# Single edits to a minibinder against a Corynebacterium transcriptional regulator

The target was an HTH-type transcriptional regulator from Corynebacterium vitaeruminis.

Target sequence: MMETQTTPTNRHPNPATVTDSPLPAAFSFNEQDEALPLQDLLGLFHALDSQIRIHIIDLLSQRDHYVFELVEILGSSQPLVSQHLRVLKNSGLIDSSRVGRQVTYRLAQPEVLPLIATARNILRSINEQRKEV

Starting binder sequence: MSKKTKAMIWGVMDEFFDEMLEELKNGEKTIDEGLDELVEKAKKELKKEWAEDFESEEEMEELIEEFLEQAKKFLKEQNQ

The two are predicted to dock like this:
């Protein structure tokens, strides 16, 4: 996972972003940030560790859905779909609201999409390295 | 009962479960108290707003029990 290609530009020479430089802003664990403990981060990744839940996120990224639409599209049992929706809702990634007799779901945290895209790019890089052998 | 109607009813019961989970987090109820109230809220709502969608009270109770089993499974996975 460590970036082996070091471009000379891992520091940005442009100070136009006055208050912060993205260059040295590498990911780090802030051990003193008790509002965002590591366990909550792990819980977020646990919510994403499911083919069905990634599929649900993808569907909700396109538009809000009624519960019955998700059940039909996923082709799974009602209890199983509801279980996955609850895991995603409990993680904060999606939420629901009721209108009359219907319940709709929506993507509550669209920032999960670039996270997933980045993960796919990492996999793409890993696979390309293996093919070059 | 159609898949669409079943999904709508599950969604309603899921909202009652959301309320229960919040009450558990706040220490306002035990799991057993919350589950009992969930069942009673579900029966009340389904008898009031969904009576015509059931052929019998037994069918209604079976659907509630099916949901209840999933709710209990979720709670066990939360170590509760």
């Amino acid at each position: 996972m460590m970036e082996t290609q070091t471009t000379p530009t891992n520091r940005h020479p442009n100070p136009a972003t006055v208050t912060d430089s993205p260059l040295p802003a590498a990911f780090s664990f802030n051990e003193q940030d008790e509002a965002l403990p590591l366990q909550d981060l792990l819980g977020l990744f646990h919510a994403l560790d499911s083919q069905i839940r990634i599929h649900i996120i993808d569907l909700l990224s396109q538009r809000d859905h009624y519960v019955f639409e998700l059940v039909e599209i996923l082709g799974s049992s009602q209890p199983l779909v509801s279980q996955h929706l609850r895991v995603l809702k409990n993680s904060g990634l999606i939420d629901s609201s009721r209108v009359g007799r219907q319940v709709t779901y929506r993507l509550a945290q669209p920032e999960v999409l670039p996270l997933i895209a980045t993960a796919r790019n990492i996999l793409r890089s890993i696979n390309e390295q293996r093919k070059e052998v | 009962m159609s898949k669409k109607t079943k999904a709508m009813i599950w969604g309603v019961m899921d909202e009652f479960f959301d309320e229960m989970l919040e009450e558990l987090k706040n220490g306002e109820k035990t799991i057993d108290e919350g589950l009992d109230e969930l069942v009673e809220k579900a029966k009340k709502e389904l008898k009031k707003e969904w009576a015509e969608d059931f052929e019998s009270e037994e069918e209604m109770e079976e659907l509630i029990e099916e949901f209840l089993e999933q709710a209990k499974k979720f709670l066990k996975e939360q170590n509760q």

All structures and changes in binding were predicted by computation, not measured in the laboratory.

## Trial 1: D14E

D14, in the binder's first helix, formed a salt bridge with target R86. Lengthening it to glutamate was predicted to be deleterious. E14 kept the bridge and also lay against target S82. Since the charge was unchanged, the shorter aspartate probably placed its carboxylate more comfortably. The starting design was retained.

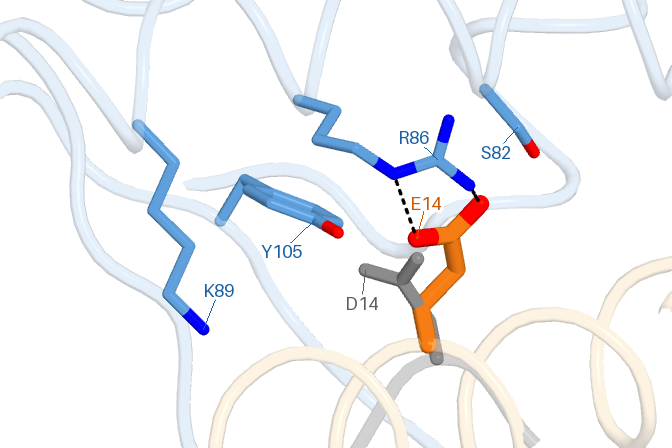
D14E beside target S82, R86, K89 and Y105, with the old side chain in gray, the new in orange and target residues in blue. Here and below, any dashes link polar atoms that lie close in one sampled model; some don't hold up in repeat predictions, and the text doesn't count them.

## Trial 2: V12A

Binder V12, also in the first helix, rested against target R98. With alanine in its place, the design was a poorer predicted binder, and the edit was dropped. A12 only grazed R98, suggesting that valine's extra methyl groups gave useful support to the long arginine side chain.

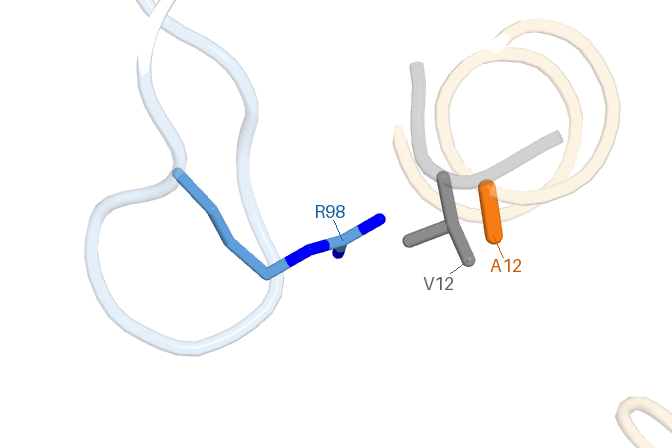
V12A shown with target R98.

## Trial 3: G11V

Valine replaced G11, a first-helix glycine in marginal contact with target V103. The calculation disfavored this edit, so glycine stayed. V11 met target V67 and V103, but binder V12 and E45 both lost their interactions with target R98. The added bulk may have shifted the helix enough to disturb its neighbors.

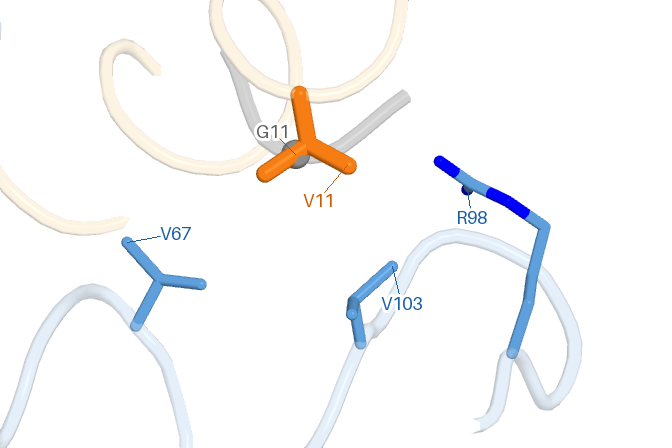
G11V among target V67, R98 and V103.

## Trial 4: M8L

In the binder's first helix, M8 lay against target Q102. The leucine variant was predicted to bind worse and was set aside. L8 still contacted Q102, so the contacts did not explain the result, although flexible methionine may have fitted the surface more easily than branched leucine.

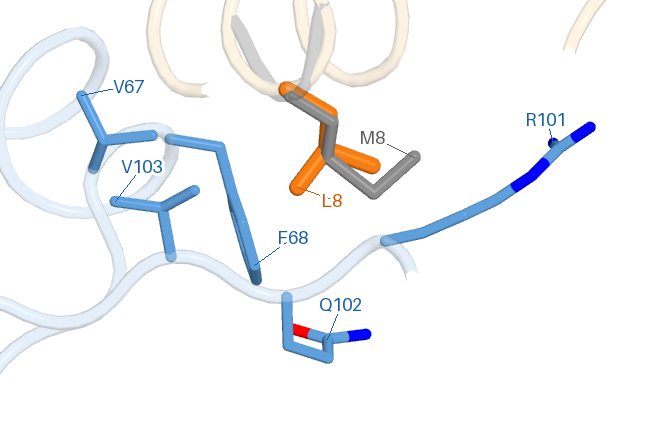
M8L with target V67, F68, R101, Q102 and V103.

## Trial 5: M20F

M20, a first-helix residue without any consistent target contact, was changed to phenylalanine. The edit was predicted to be neutral and was not adopted. F20 found no regular partner on the target either, as might be expected of a hydrophobic exchange away from the interface.

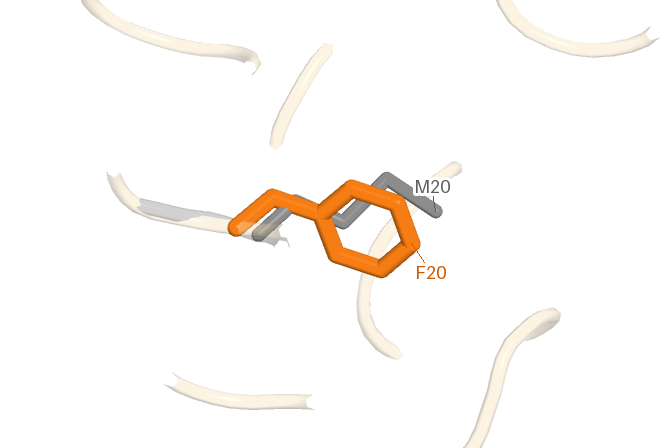
M20F, with no target residue near enough to be drawn.

## Trial 6: E15I

Binder E15, in the first helix, lay along target R98 and formed a salt bridge with it. Substituting isoleucine was predicted to be beneficial, and this variant became the best design so far.

I15 contacted target V103 instead, while binder E49 lost a backbone hydrogen bond to target R101. A nonpolar side chain plausibly suited the neighborhood of V103 better than a carboxylate, which is costly to remove from water. The old bridge may also have been dispensable because binder E45 still paired with R98.

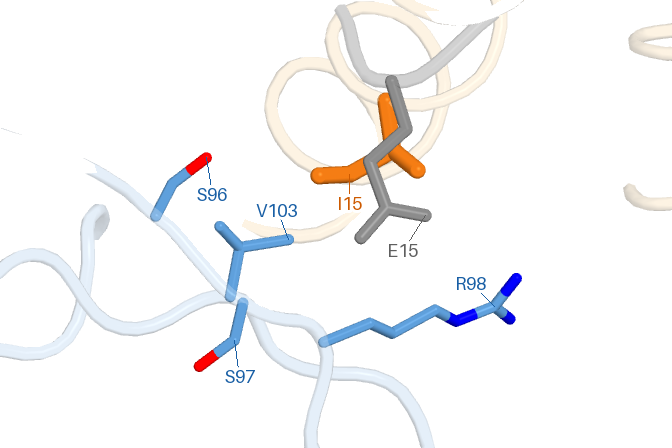
E15I near target S96, S97, R98 and V103.

## Trial 7: W50Q

With E15I carried forward, glutamine was placed at W50, which sat in the second helix against target loop residue R101. By the model, this variant was far less likely to bind, and it was discarded. Q50 scarcely reached R101. Tryptophan's broad aromatic face can offer arginine both packing and cation–π attraction, which glutamine probably could not replace.

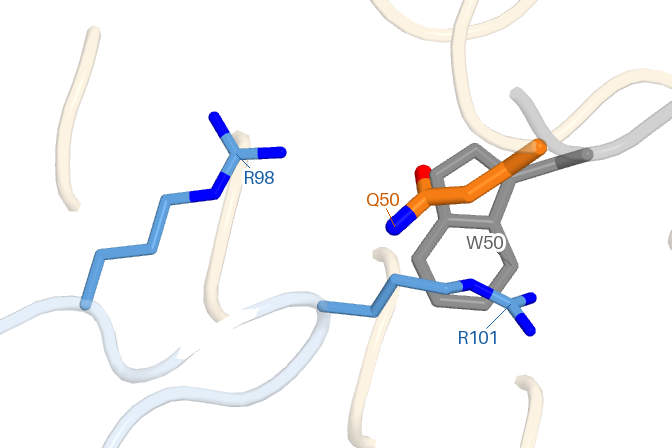
W50Q beside target R98 and R101.

## Trial 8: D14K

Lysine reversed the charge of binder D14, a first-helix salt-bridge partner of target R86. The calculation strongly disfavored the edit, and aspartate was kept. The variant could not be placed reliably on the target, leaving its contacts unknown. Repulsion from target R86 and nearby K89 was a likely cause. Together with D14E, this suggested that both charge and length mattered here.

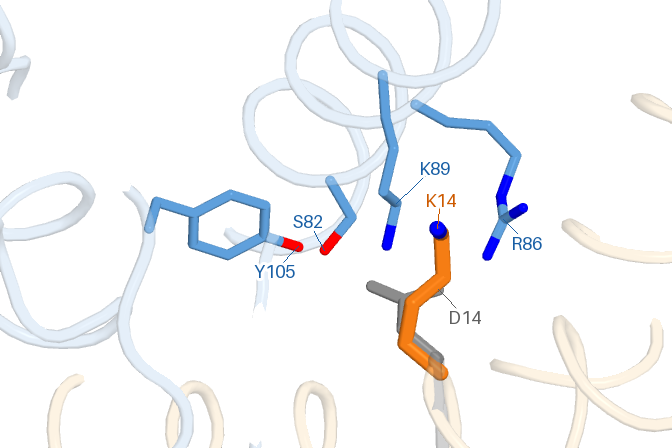
D14K laid onto the earlier design's pose, with target S82, R86, K89 and Y105.

## Trial 9: W50L

Binder W50, the second-helix tryptophan against target R101, was next changed to leucine. The result was a much poorer predicted binder and was not retained. L50 still contacted R101, and new contacts joined binder K6 to target Q78 and binder Q70 to target Q83. Read alongside W50Q, this implied that the large aromatic ring supplied something that hydrophobicity alone did not.

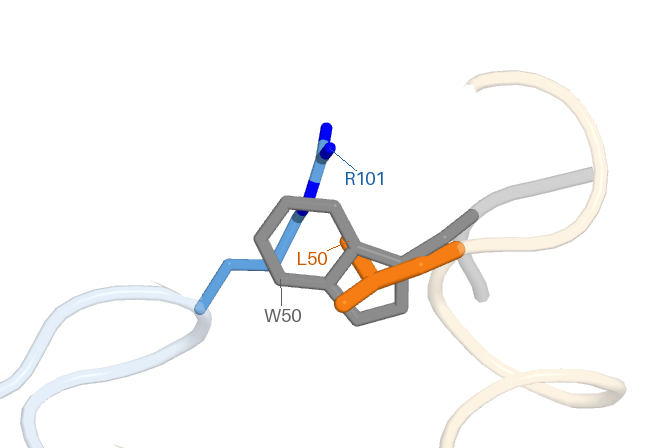
W50L next to target R101.

## Trial 10: E45K

E45, in the binder's second helix, made a salt bridge with target R98. A lysine there was predicted to be strongly deleterious, so glutamate remained. K45 brought a positive charge close to R98. Binder V12 lost contact with R98, and binder I15 with target V103, although binder A7 gained target V67. Repulsion probably unsettled this patch, particularly since E15I had already removed the arginine's other acidic partner.

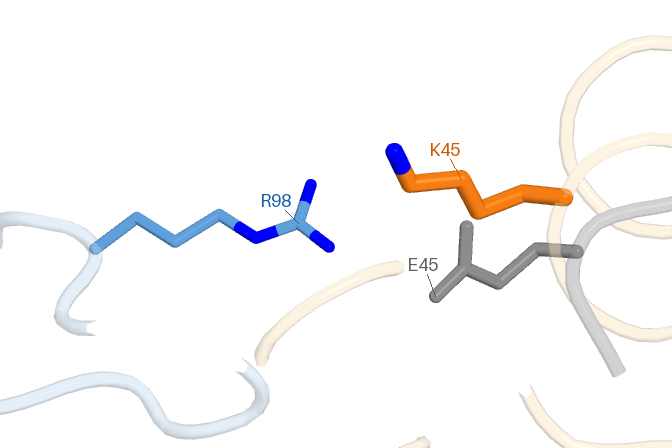
E45K shown with target R98.

## Trial 11: G11L

In the best design so far, first-helix G11 lightly brushed target V67 and V103. The leucine variant was predicted to bind far worse and was rejected. L11 pressed against both valines, while binder M8 lost a contact with target R101. As with G11V, closer hydrophobic contact did not pay, suggesting that glycine let the helix approach the target where a bulky side chain had little room.

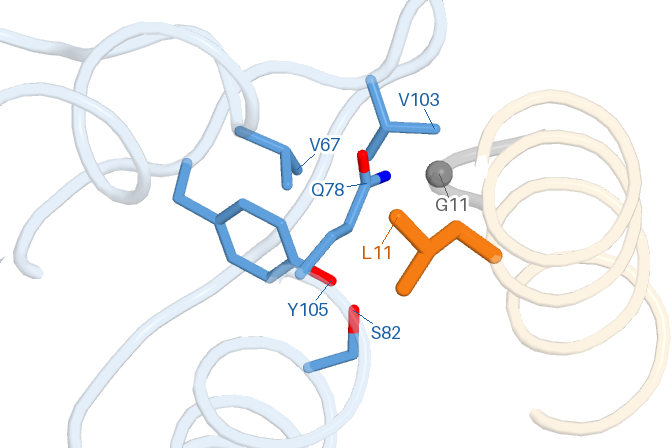
G11L among target V67, Q78, S82, V103 and Y105.

## Trial 12: D18P

Proline replaced first-helix D18, which formed salt bridges with target R86 and K89 and also lay against the lysine. This edit was heavily disfavored by the calculation and went no further. No dependable arrangement of the complex emerged. Proline removes the negative charge and lacks the backbone amide hydrogen that a helix needs, and the trial could not separate these possible causes.

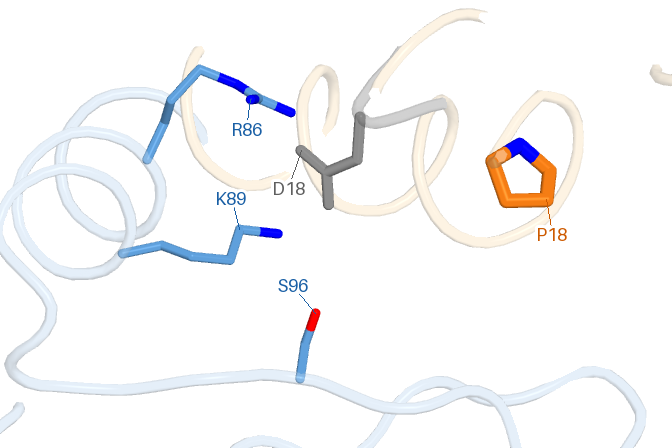
D18P laid onto the earlier design's pose, with target R86, K89 and S96.

## Trial 13: W10Y

Binder W10 projected from the first helix onto target Q78, P79 and S82. Changing it to tyrosine gave a better predicted binder, and W10Y joined E15I in the best design so far.

Y10 kept the same partners. In addition, binder K6 reached target Q78, binder A7 met target V67, and binder D14 gained a salt bridge with target K89. The smaller ring may have preserved aromatic packing while allowing the helix to settle more closely.

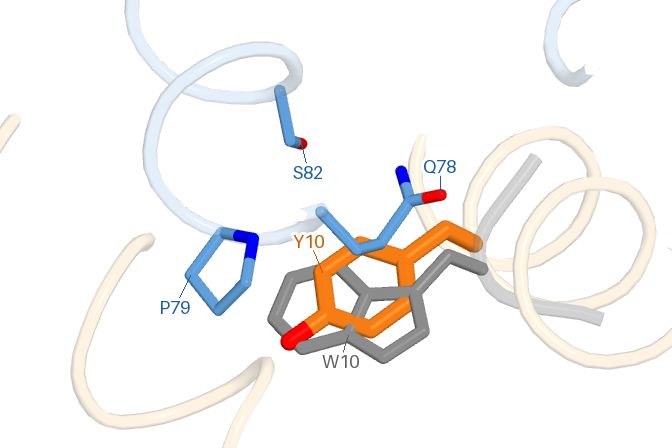
W10Y beside target Q78, P79 and S82.

## Trial 14: F67Y

Binder F67, in the third helix, made only glancing contact with target S82. Adding a hydroxyl to give tyrosine made the design less likely to bind, by the model, and the edit was dropped. Y67 just reached target R86. The contacts of binder K6, A7 and Y10 with target Q78, V67 and P79, respectively, disappeared, whereas binder M8 met target F68 and binder D14 hydrogen-bonded to target S82. Accommodating the hydroxyl may have displaced the first helix.

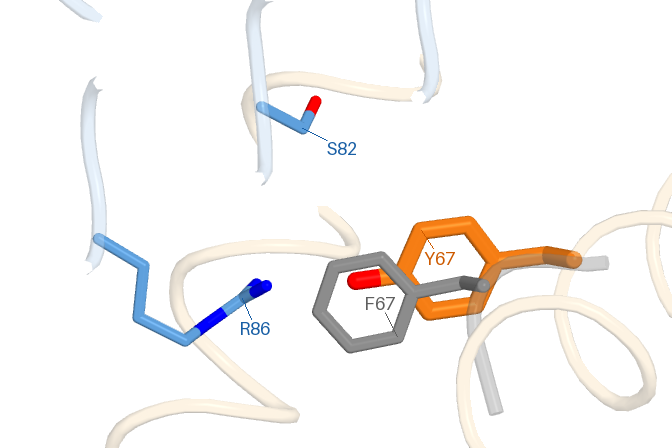
Binder edit F67Y with target S82 and R86.

## Trial 15: E49N

Second-helix E49, by now only loosely touching target R101, was replaced with asparagine. Predicted binding was essentially unchanged, and glutamate was kept. N49 sat at the fringe of target R98 and R101. This peripheral charge apparently contributed little, despite the arginines nearby.

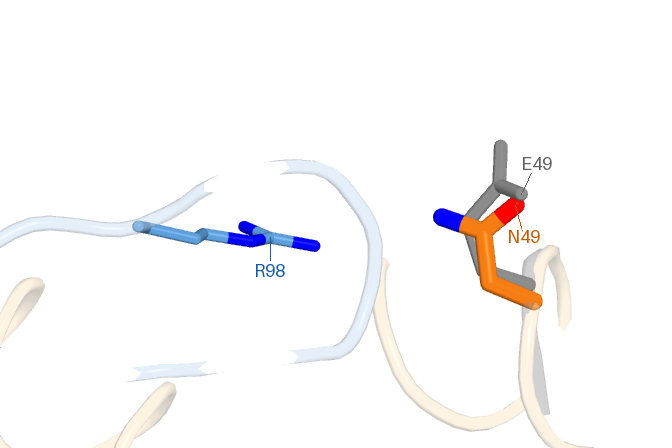
E49N near target R98.

## Trial 16: L21N

L21, late in the binder's first helix, rested on target R86. The calculation was indifferent to asparagine here, so leucine stayed. N21 skimmed target N90, and hydrogen bonds formed from binder D14 to target S82 and from binder K25 to target N90. Meanwhile, D14 lost its backbone hydrogen bond to target R86 and its bridge to target K89, and binder D18 lost its bridge to R86. These gains and losses may have roughly cancelled.

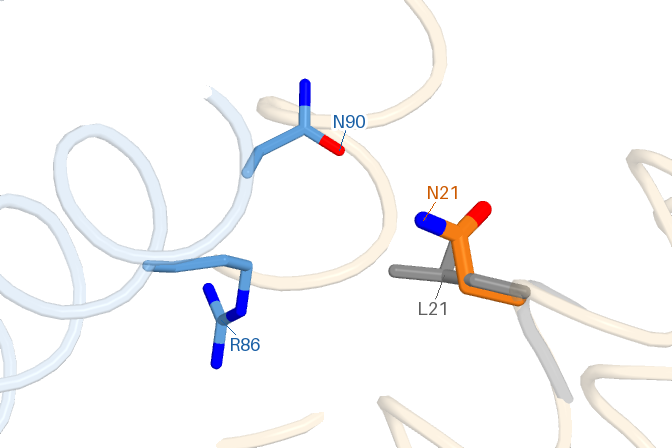
L21N with target R86 and N90.

## Trial 17: Q78M

The binder's own Q78, near the end of the third helix and in faint contact with target N90, was changed to methionine. The variant was predicted to bind about as well and was not carried forward. M78 remained just as marginal to N90, probably too far out for its polarity to matter.

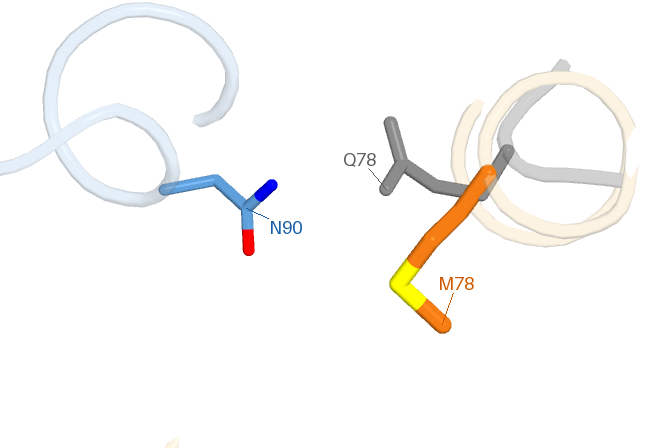
Binder edit Q78M beside target N90.

## Trial 18: A7S

First-helix A7 nestled against target V67 and F68. Serine in its place was predicted to be deleterious, and alanine was retained. S7 contacted target Y66, F68 and Q102 but no longer V67. A hydroxyl with no evident hydrogen-bond partner probably suited this largely nonpolar spot less well than a plain methyl group.

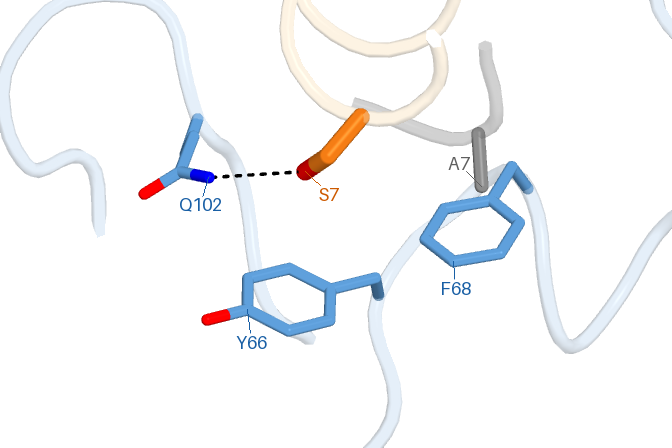
A7S with target Y66, F68 and Q102, the old binder laid onto the new pose.

## Trial 19: F17D

Aspartate replaced F17, whose ring extended from the first helix to lie against target R86. The variant was predicted to bind much worse and was discarded. Its position on the target was too uncertain to assign contacts. Although an acid can pair with arginine, the ring probably provided packing that charge could not replace, and another carboxylate beside binder D14 and D18 may have destabilized the helix.

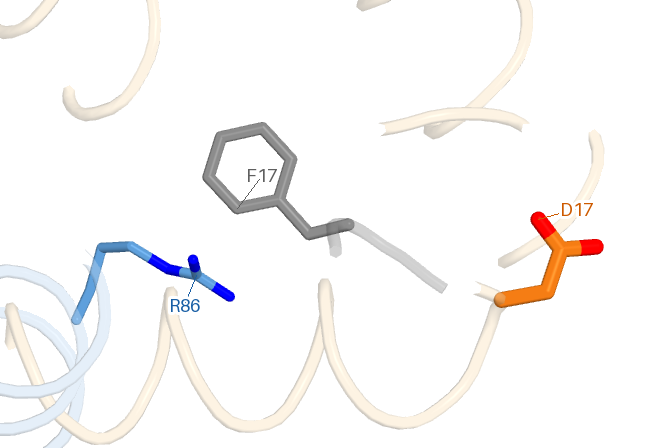
F17D laid onto the earlier design's pose, with target R86.

## The final design: E15I and W10Y

The best design overall carried E15I and W10Y. It was a far better predicted binder than the starting design, and its interface was modelled with confidence.

Final binder sequence: MSKKTKAMIYGVMDIFFDEMLEELKNGEKTIDEGLDELVEKAKKELKKEWAEDFESEEEMEELIEEFLEQAKKFLKEQNQ

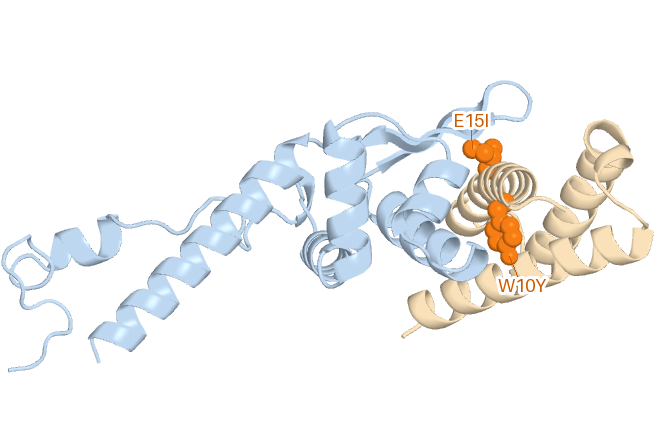
The whole final complex, with the target in pale blue, the binder in pale orange and side chains that differ from the start as orange spheres.

The predictions favored a binder that met the target's basic residues with both acids and aromatic rings. Target R86 and K89 paired with binder D14 and D18, while binder F17, L21 and the untested F74 lay against R86. Aspartate was preferred to glutamate at position 14. Target R98 was served by the charge of binder E45 and the bulk of V12. Target R101 paired with binder D53, also untested, and rested against W50, for which neither glutamine nor leucine could substitute.

Along the rest of the binder's first helix, the predictions favored a close fit: nonpolar alanine at 7, methionine over leucine at 8, tyrosine over tryptophan at 10, glycine at 11 and isoleucine over glutamate at 15. The edits tried at binder positions 20, 21, 49 and 78 made little predicted difference. By the calculations, the changes most to be avoided were positive charge at 14 or 45, bulk at 11, proline at 18, and loss of the aromatic ring at 17 or 50.